The target is a polyketide cyclase from Mumia.

Target sequence: MVAVSRTFTVDTPLPIVFAYLSDFTTTEQWDPGTVETTRLSGDGGVGTRYRNVSKFLGKSVELTYETTRLEPQAVFEVTGRNDSVTTQDHMVFAAVGEGTQVSYTADFAFHGVVGKIPDAVLRIPLERLAEKTVRTMRGTLDAL

Starting binder sequence: ESPAARDLRRAAREYVDLYARLPPDEADAIADRFRFFEGGDGDGDFGLDDLGFDDDDKAELARELRAATRRLRRAAQ

In silico complex, binder last:
Amino acid sequence: MVAVSRTFTVDTPLPIVFAYLSDFTTTEQWDPGTVETTRLSGDGGVGTRYRNVSKFLGKSVELTYETTRLEPQAVFEVTGRNDSVTTQDHMVFAAVGEGTQVSYTADFAFHGVVGKIPDAVLRIPLERLAEKTVRTMRGTLDAL
Amino acid sequence: ESPAARDLRRAAREYVDLYARLPPDEADAIADRFRFFEGGDGDGDFGLDDLGFDDDDKAELARELRAATRRLRRAAQ
Repeated sequence: MVAVSRTFTVDTPLPIVFAYLSDFTTTEQWDPGTVETTRLSGDGGVGTRYRNVSKFLGKSVELTYETTRLEPQAVFEVTGRNDSVTTQDHMVFAAVGEGTQVSYTADFAFHGVVGKIPDAVLRIPLERLAEKTVRTMRGTLDAL
Repeated sequence: ESPAARDLRRAAREYVDLYARLPPDEADAIADRFRFFEGGDGDGDFGLDDLGFDDDDKAELARELRAATRRLRRAAQ
């Protein structure tokens, strides 16, 4: 299991940041690895499901995500899975002045043949992806 | 190709070779996942270059791969 975590701030107000990020289809705009994210069912609350197509380690992968926590303007959490991987994306939000602090943790549990890649090896590209994702998220959020 | 990129490719191949005794489809799947480290863009849209890996990053990755290879060789003895 590999976990990566980042905490950052944006100038955009908390209600706007939360409303944007808690719609997981917006990963198409802010997540560099995402090709496509569409809502399959649900109203945006807990139990809402999404189909996600992403690029990882040079391969296109498809995951099904489900919203597992939603606390307005405080917490947004989704769990994604397919045959090869289980992920959890956990976001915590707080107001900082007129802006927002976001703490984003992503956990990855790789199964099957991908699970034979050592976690220490996988951490290296995942940490770099996290850095790129934060840069893109900050830019996207501040342009709202 | 930089020396760091060539060394990373070699380290990745050494690691993948540990799985040569698996059924061919499983061995190919492992090799496919490590194509990412072979110094090119792999399938093009999201590889090491897209992540901004420099020579220091590639050297670190090569060291981790070789450490993993040593660990697996000892466990197989």

Every structure and binding effect described here is a computational prediction, not a measurement.

What is the likely consequence of the binder substitutions D45E and L51W for target engagement?

Prediction: Probably weaker engagement than with the starting design, which remains the template (the best design so far). In a binder loop, Asp45 forms a salt bridge with target Lys55, while Leu51 rests against target Pro125, Arg128 and Leu129. The variant cannot be placed reliably. Glutamate keeps the charge, so tryptophan's bulk is a plausible cause, though the two effects cannot be separated.

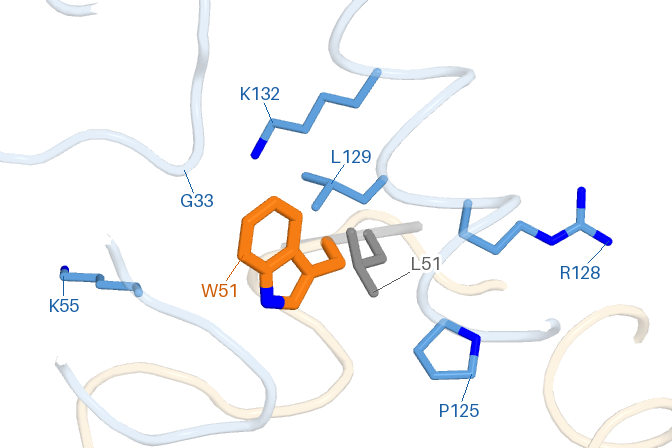
L51W near target Pro125, Arg128 and Leu129, with the old side chain gray, the new one orange and target residues blue. Here and below, any dashes link polar atoms that lie close in one sampled model; the text goes by what most predictions agree on, which may be fewer bonds.

Do D32W and F46Q disrupt the binder's association with the target?

Prediction: Yes, association is disrupted, and the binding mode becomes uncertain. Binder Asp32, in helix 2, pairs with target Lys59, and the loop residue Phe46 contacts target Pro32, Gly33, Lys55 and Leu129. One substitution removes a complementary charge and the other a broad nonpolar ring, so either could be responsible.

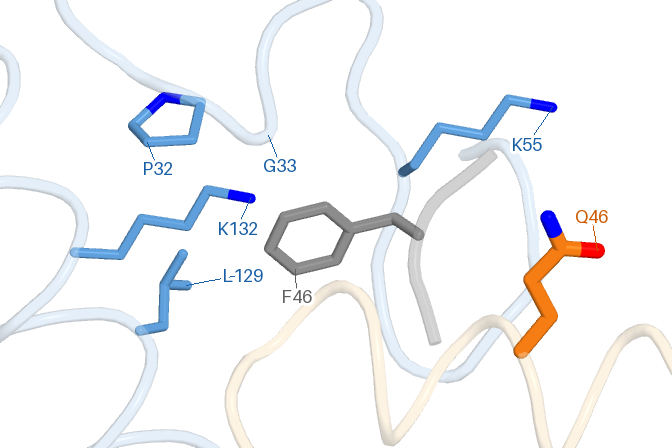
F46Q laid onto the template's pose, near target Pro32, Gly33, Lys55 and Leu129.

Is binding to the target lower or higher after Y15R and F46Y?

Prediction: Lower, with no dependable pose. In helix 1, binder Tyr15 hydrogen-bonds to the backbone of target Lys116 and lies against Pro118. Arginine would bring a positive charge near that lysine, while tyrosine at binder position 46 adds a hydroxyl that may be hard to accommodate.

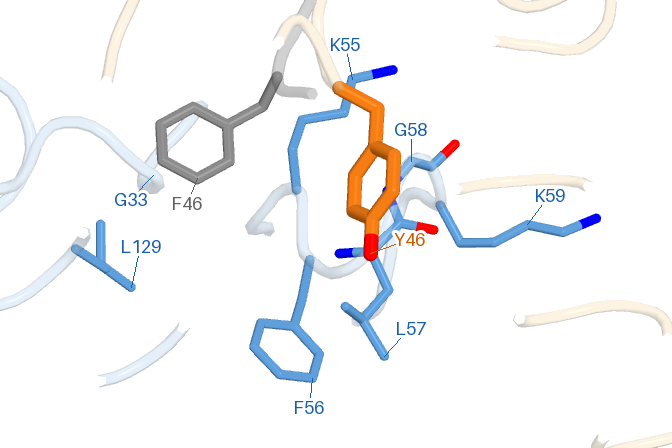
F46Y laid onto the template's pose, near target Gly33, Lys55 and Leu129.

Predict the consequence of E26Q and F53L for target engagement.

Prediction: Probably weaker engagement, with the binder's placement unresolved. In the binder's loops, Glu26 only grazes target Val113, whereas Phe53 spans target Ile124, Pro125 and Arg128. A smaller leucine may cover that patch poorly, although the lost glutamate charge could also matter.

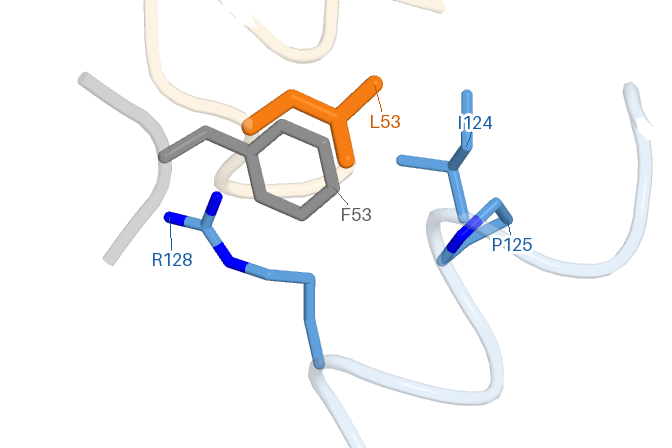
F53L beside target Ile124, Pro125 and Arg128.

Do F37L and L61P disrupt association with the target?

Prediction: Yes, association is disrupted, and no reliable complex emerges. Binder Phe37 in helix 2 and Leu61 in helix 3 both meet target Val121, and Leu61 also reaches Ile124. Leucine offers less surface than phenylalanine, and proline, lacking a backbone NH, may distort helix 3.

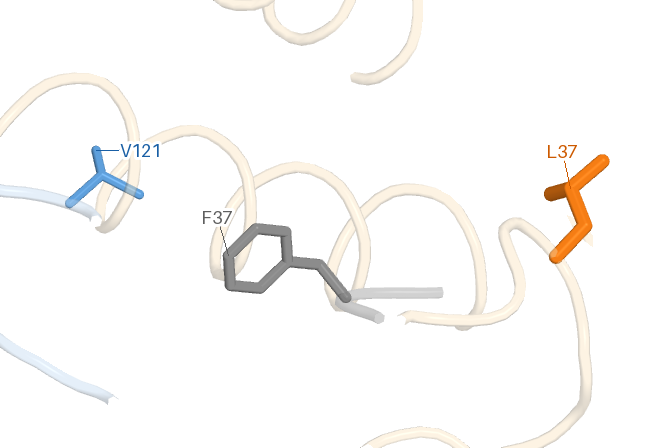
F37L laid onto the template's pose, beside target Val121.

Is binding lower or higher after E26M, E64L and A68P?

Prediction: Lower, and the pose is uncertain. Besides changing the binder's peripheral Glu26, this trial alters helix 3, where Glu64 touches target Ile124 and Ala68 touches target Pro118. Leucine might suit such nonpolar neighbors, but a helix-breaking proline or the loss of two negative charges could outweigh any gain.

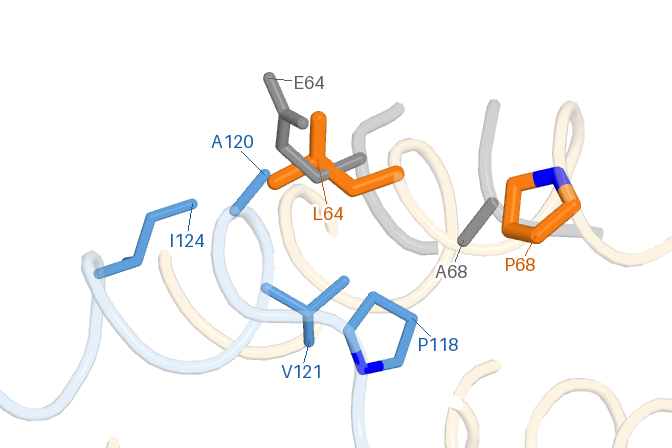
E64L and A68P near target Pro118, Ala120, Val121 and Ile124.

Predict the consequence of D43N and F46H for target engagement.

Prediction: Probably weaker engagement, without a well-defined binding mode. Binder Asp43, in a loop, has no lasting target contact. Histidine keeps a ring at binder position 46 but is smaller and more polar. All three replacements of Phe46 add polarity and fare worse, suggesting a preference for a nonpolar ring, though each comes with a second substitution.

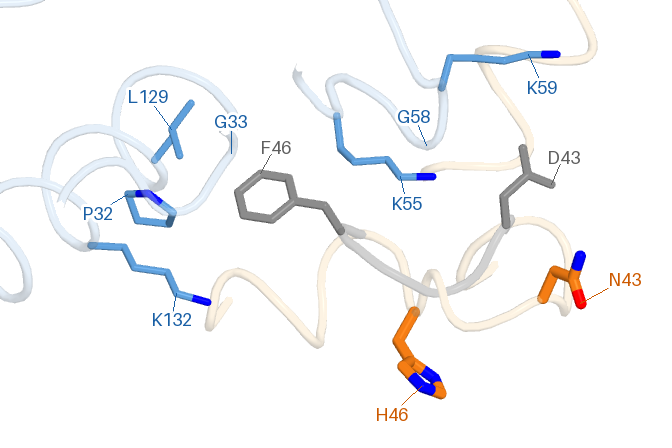
F46H and D43N laid onto the template's pose, near target Pro32, Gly33, Lys55 and Leu129.

Do I30L, A59E and E60R disrupt association with the target?

Prediction: No, association is promoted, and this variant becomes the template. In binder helix 2, Leu30 keeps isoleucine's contact with target Val113 but not with Lys116. In helix 3, position 59 still makes no regular contact, and Arg60 touches target Ile124 as glutamate did. Binder Tyr19 loses its hydrogen bond to the target's Lys116 backbone, and binder Glu64 leaves Ile124. These contacts do not explain the gain, and no single substitution can be credited.

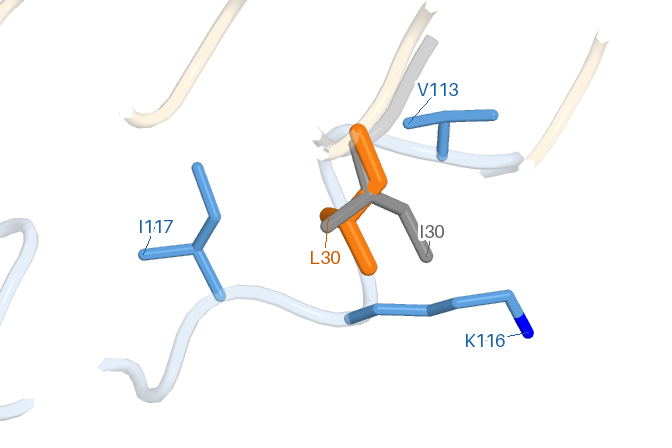
I30L near target Val113, Lys116 and Ile117.

Is binding lower or higher after Y15M, L22Q and E64Y?

Prediction: Much lower, with no trustworthy pose. Methionine cannot reproduce the hydrogen bond from binder Tyr15 to the target's Lys116 backbone. Glutamine makes binder position 22, which leans on that lysine from helix 1, more polar. Tyrosine adds bulk where binder Glu64 now meets target Ala120. Any of these could contribute.

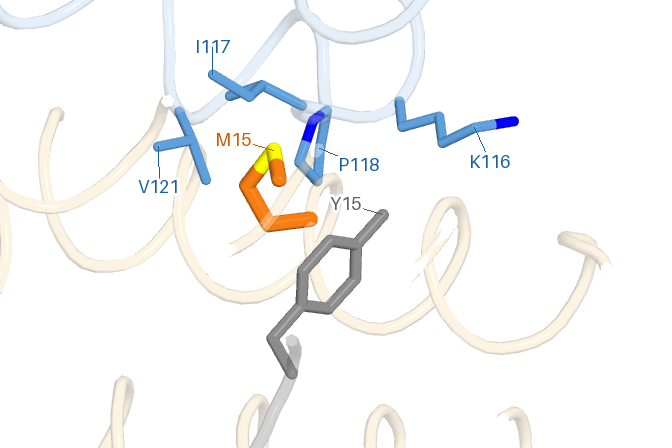
Y15M laid onto the template's pose, near target Lys116, Ile117 and Pro118.

Predict the consequence of L22Y and L51I for target engagement.

Prediction: Probably weaker engagement. Binder Tyr22 still touches target Lys116, and binder Ile51 keeps leucine's partners, target Pro125, Arg128 and Leu129. Binder Glu64 even regains target Ile124. The contacts leave the decline unexplained, and keeping the same neighbors need not mean fitting them equally well.

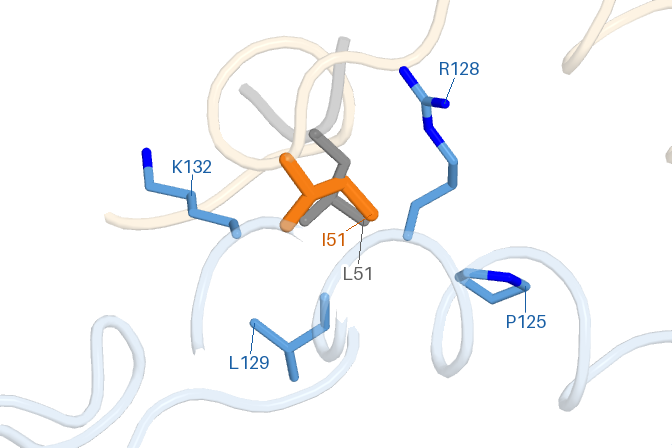
L51I beside target Pro125, Arg128 and Leu129.

Do D57E and R60V disrupt association with the target?

Prediction: Yes, association is severely disrupted, and the binder cannot be positioned with confidence. In helix 3, binder Asp57 forms a salt bridge with target Arg128, and Arg60 lies against target Ile124. Glutamate's extra methylene may misplace the charge, while valine is shorter and less helix-friendly than either residue previously at position 60.

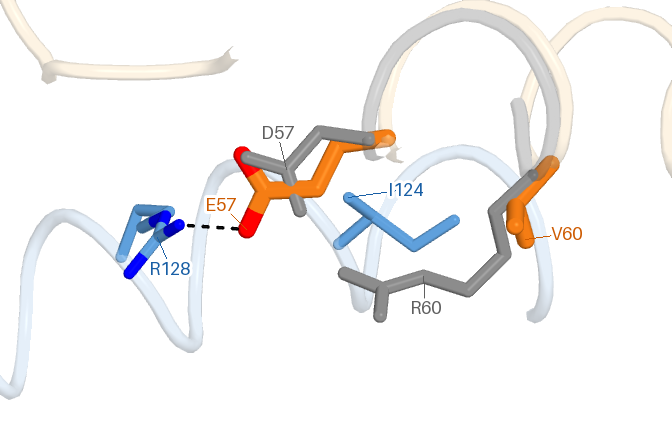
D57E and R60V near target Ile124 and Arg128.

Is binding lower or higher after D50L?

Prediction: Lower. The backbone of binder Asp50, in a loop, hydrogen-bonds to target Lys132, whereas Leu50 only brushes that residue. Since leucine has the same backbone groups, aspartate probably helps indirectly, by shaping the loop or attracting the lysine.

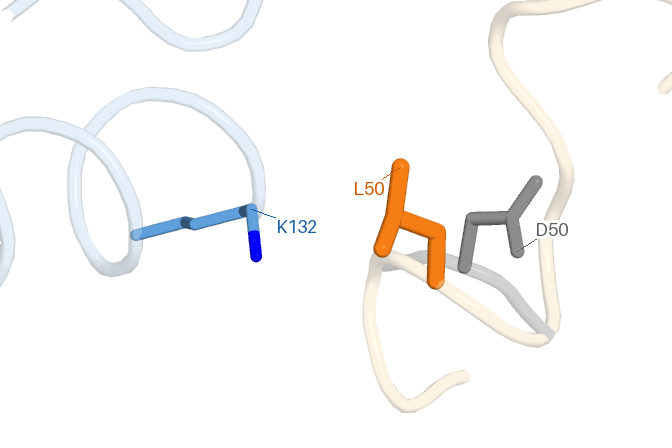
D50L beside target Lys132.

Predict the consequence of Y19F for target engagement.

Prediction: Probably stronger engagement, and Y19F joins the template. In helix 1, binder Phe19 lies against target Lys116 just as tyrosine did. The template's Tyr19 no longer hydrogen-bonds to that residue, so removing its hydroxyl may spare the cost of burying an unpaired polar group. Elsewhere, binder Arg33 gains contact with target Ile117, and binder Leu51 loses target Pro125.

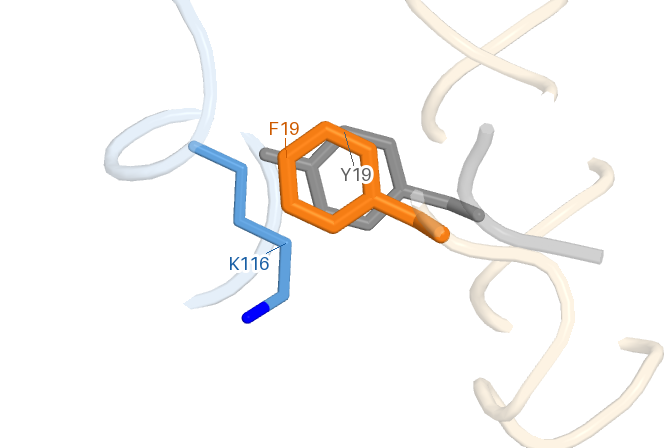
Y19F beside target Lys116.

Does L61W disrupt association with the target?

Prediction: Yes, association is severely disrupted. Binder Trp61 keeps leucine's contacts with target Val121 and Ile124, adds Pro125 and hydrogen-bonds to the Val121 backbone, while binder Glu64 regains Ile124. However, binder Leu30, Phe36 and Phe37 lose their hold on target Lys116, Gly58 and Leu57, respectively. The large indole may gain its local contacts by prying helix 2 away from the target.

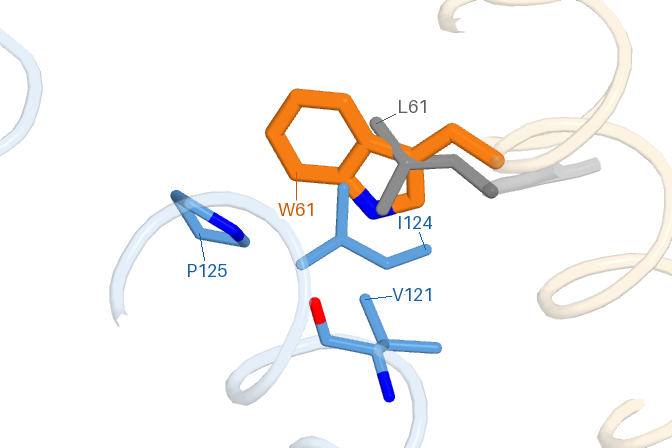
L61W near target Val121, Ile124 and Pro125.

Is binding lower or higher after F34I and L51F?

Prediction: Much lower. In helix 2, binder Ile34 keeps phenylalanine's contact with target Ile117. Binder Phe51 retains target Leu129 but trades Arg128 for Pro125. Binder Glu26, Arg33 and Phe46 lose target Val113, Ile117 and Gly33, respectively. Shrinking one hydrophobic side chain while enlarging another seems to loosen the fit in several places.

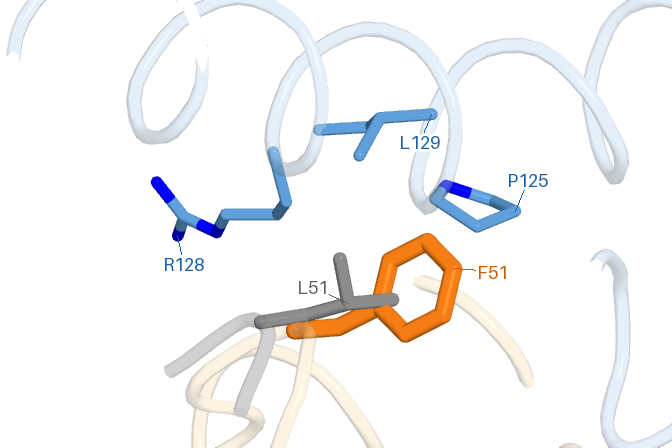
L51F near target Pro125, Arg128 and Leu129.

Predict the consequence of L30F and L51T for target engagement.

Prediction: Probably far weaker engagement. Binder Phe30 touches target Val113, Lys116 and Ile117, as Leu30 does in this template, but the small, polar Thr51 gives up target Arg128 and Leu129. The binder loop gains backbone hydrogen bonds from Gly47 to target Lys132 and Gly52 to target Arg128, plus a salt bridge from Asp50 to Lys132. These apparently cannot offset the losses, which extend to helix 2: binder Asp32 and Arg33 both part from target Lys59, and Arg33 also leaves Ile117.

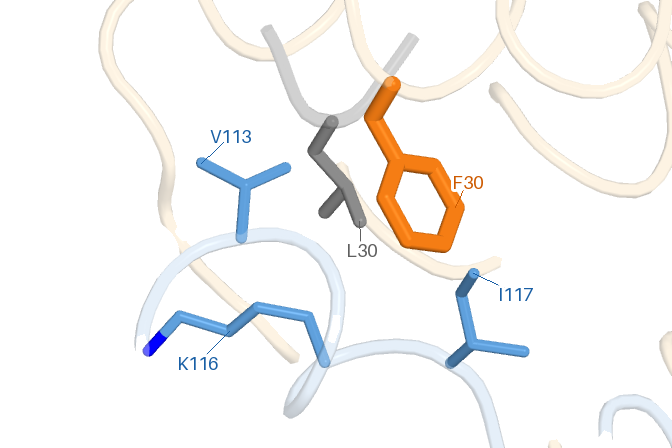
L30F near target Val113, Lys116 and Ile117.

Does Y15F disrupt association with the target?

Prediction: Yes, association is severely disrupted. Binder Phe15 touches target Ile117 and Pro118 but cannot hydrogen-bond to the Lys116 backbone. The binder shifts, with Leu30 losing target Lys116 and Phe46 losing target Gly33. Unlike the hydroxyl removed at position 19, this one has a partner on the target and probably helps set the pose. Arginine and methionine here also fare worse, though alongside other substitutions.

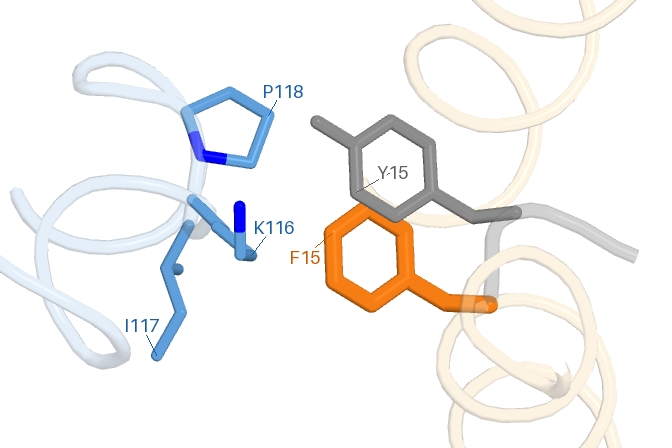
Y15F near target Lys116, Ile117 and Pro118.

Is binding lower or higher after P23N and A29E?

Prediction: Higher, and both substitutions are kept. In a binder loop, Asn23 lightly touches target Lys116, where proline had no stable contact. In helix 2, Glu29 rests against target Val113, which alanine only skimmed. Binder Glu26 now lies along target Lys116 and forms a salt bridge with it, and binder Leu51 regains target Pro125. Meanwhile, binder Leu22 leaves Lys116, and Tyr15 loses both its hydrogen bond and its contact with target Pro118. The new charge pairing may compensate, but neither substitution is tested alone.

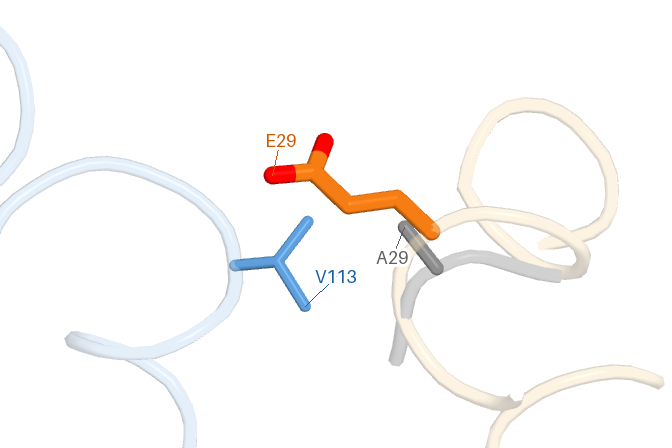
A29E beside target Val113.

This design is the best overall, combining Y19F, P23N, A29E, I30L, A59E and E60R. It is predicted to bind far better than the starting design, with a confidently modelled interface.

Final binder sequence: ESPAARDLRRAAREYVDLFARLNPDEADELADRFRFFEGGDGDGDFGLDDLGFDDDDKERLARELRAATRRLRRAAQ

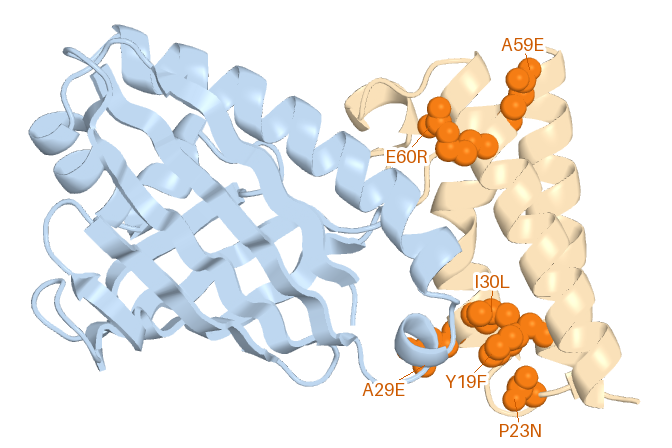
The final complex, with the target pale blue, the binder pale orange and side chains that differ from the start shown as orange spheres.

The predictions favor a binder that covers the target's nonpolar surface with closely fitting side chains. Binder Leu30 and Phe34 meet target Val113 and Ile117, while Phe36, Phe37, Leu51, Phe53, Leu61 and Leu65 together cover target Leu57, Val121, Ile124, Pro125 and Leu129. Binder Phe46 supplies a nonpolar ring beside target Pro32 and Gly33. Leucine looks best at 51 and phenylalanine at 46, although their replacements are never tested alone.

Around this core, the predictions favor acidic binder residues facing basic target residues: Glu26 with Lys116, Asp32 with Lys59, Asp45 with Lys55, Asp57 with Arg128, and Asp50 near Lys132. They prefer phenylalanine to tyrosine at binder position 19. They prefer tyrosine at 15 while its hydrogen bond is in place, though the final design does without that bond.

The clearest things to avoid are tryptophan's bulk at binder position 61 and leucine in place of Asp50. With less certainty, the predictions also disfavor proline in helix 3, polar residues at 46 and 51, and new local contacts that come at the expense of the wider fit.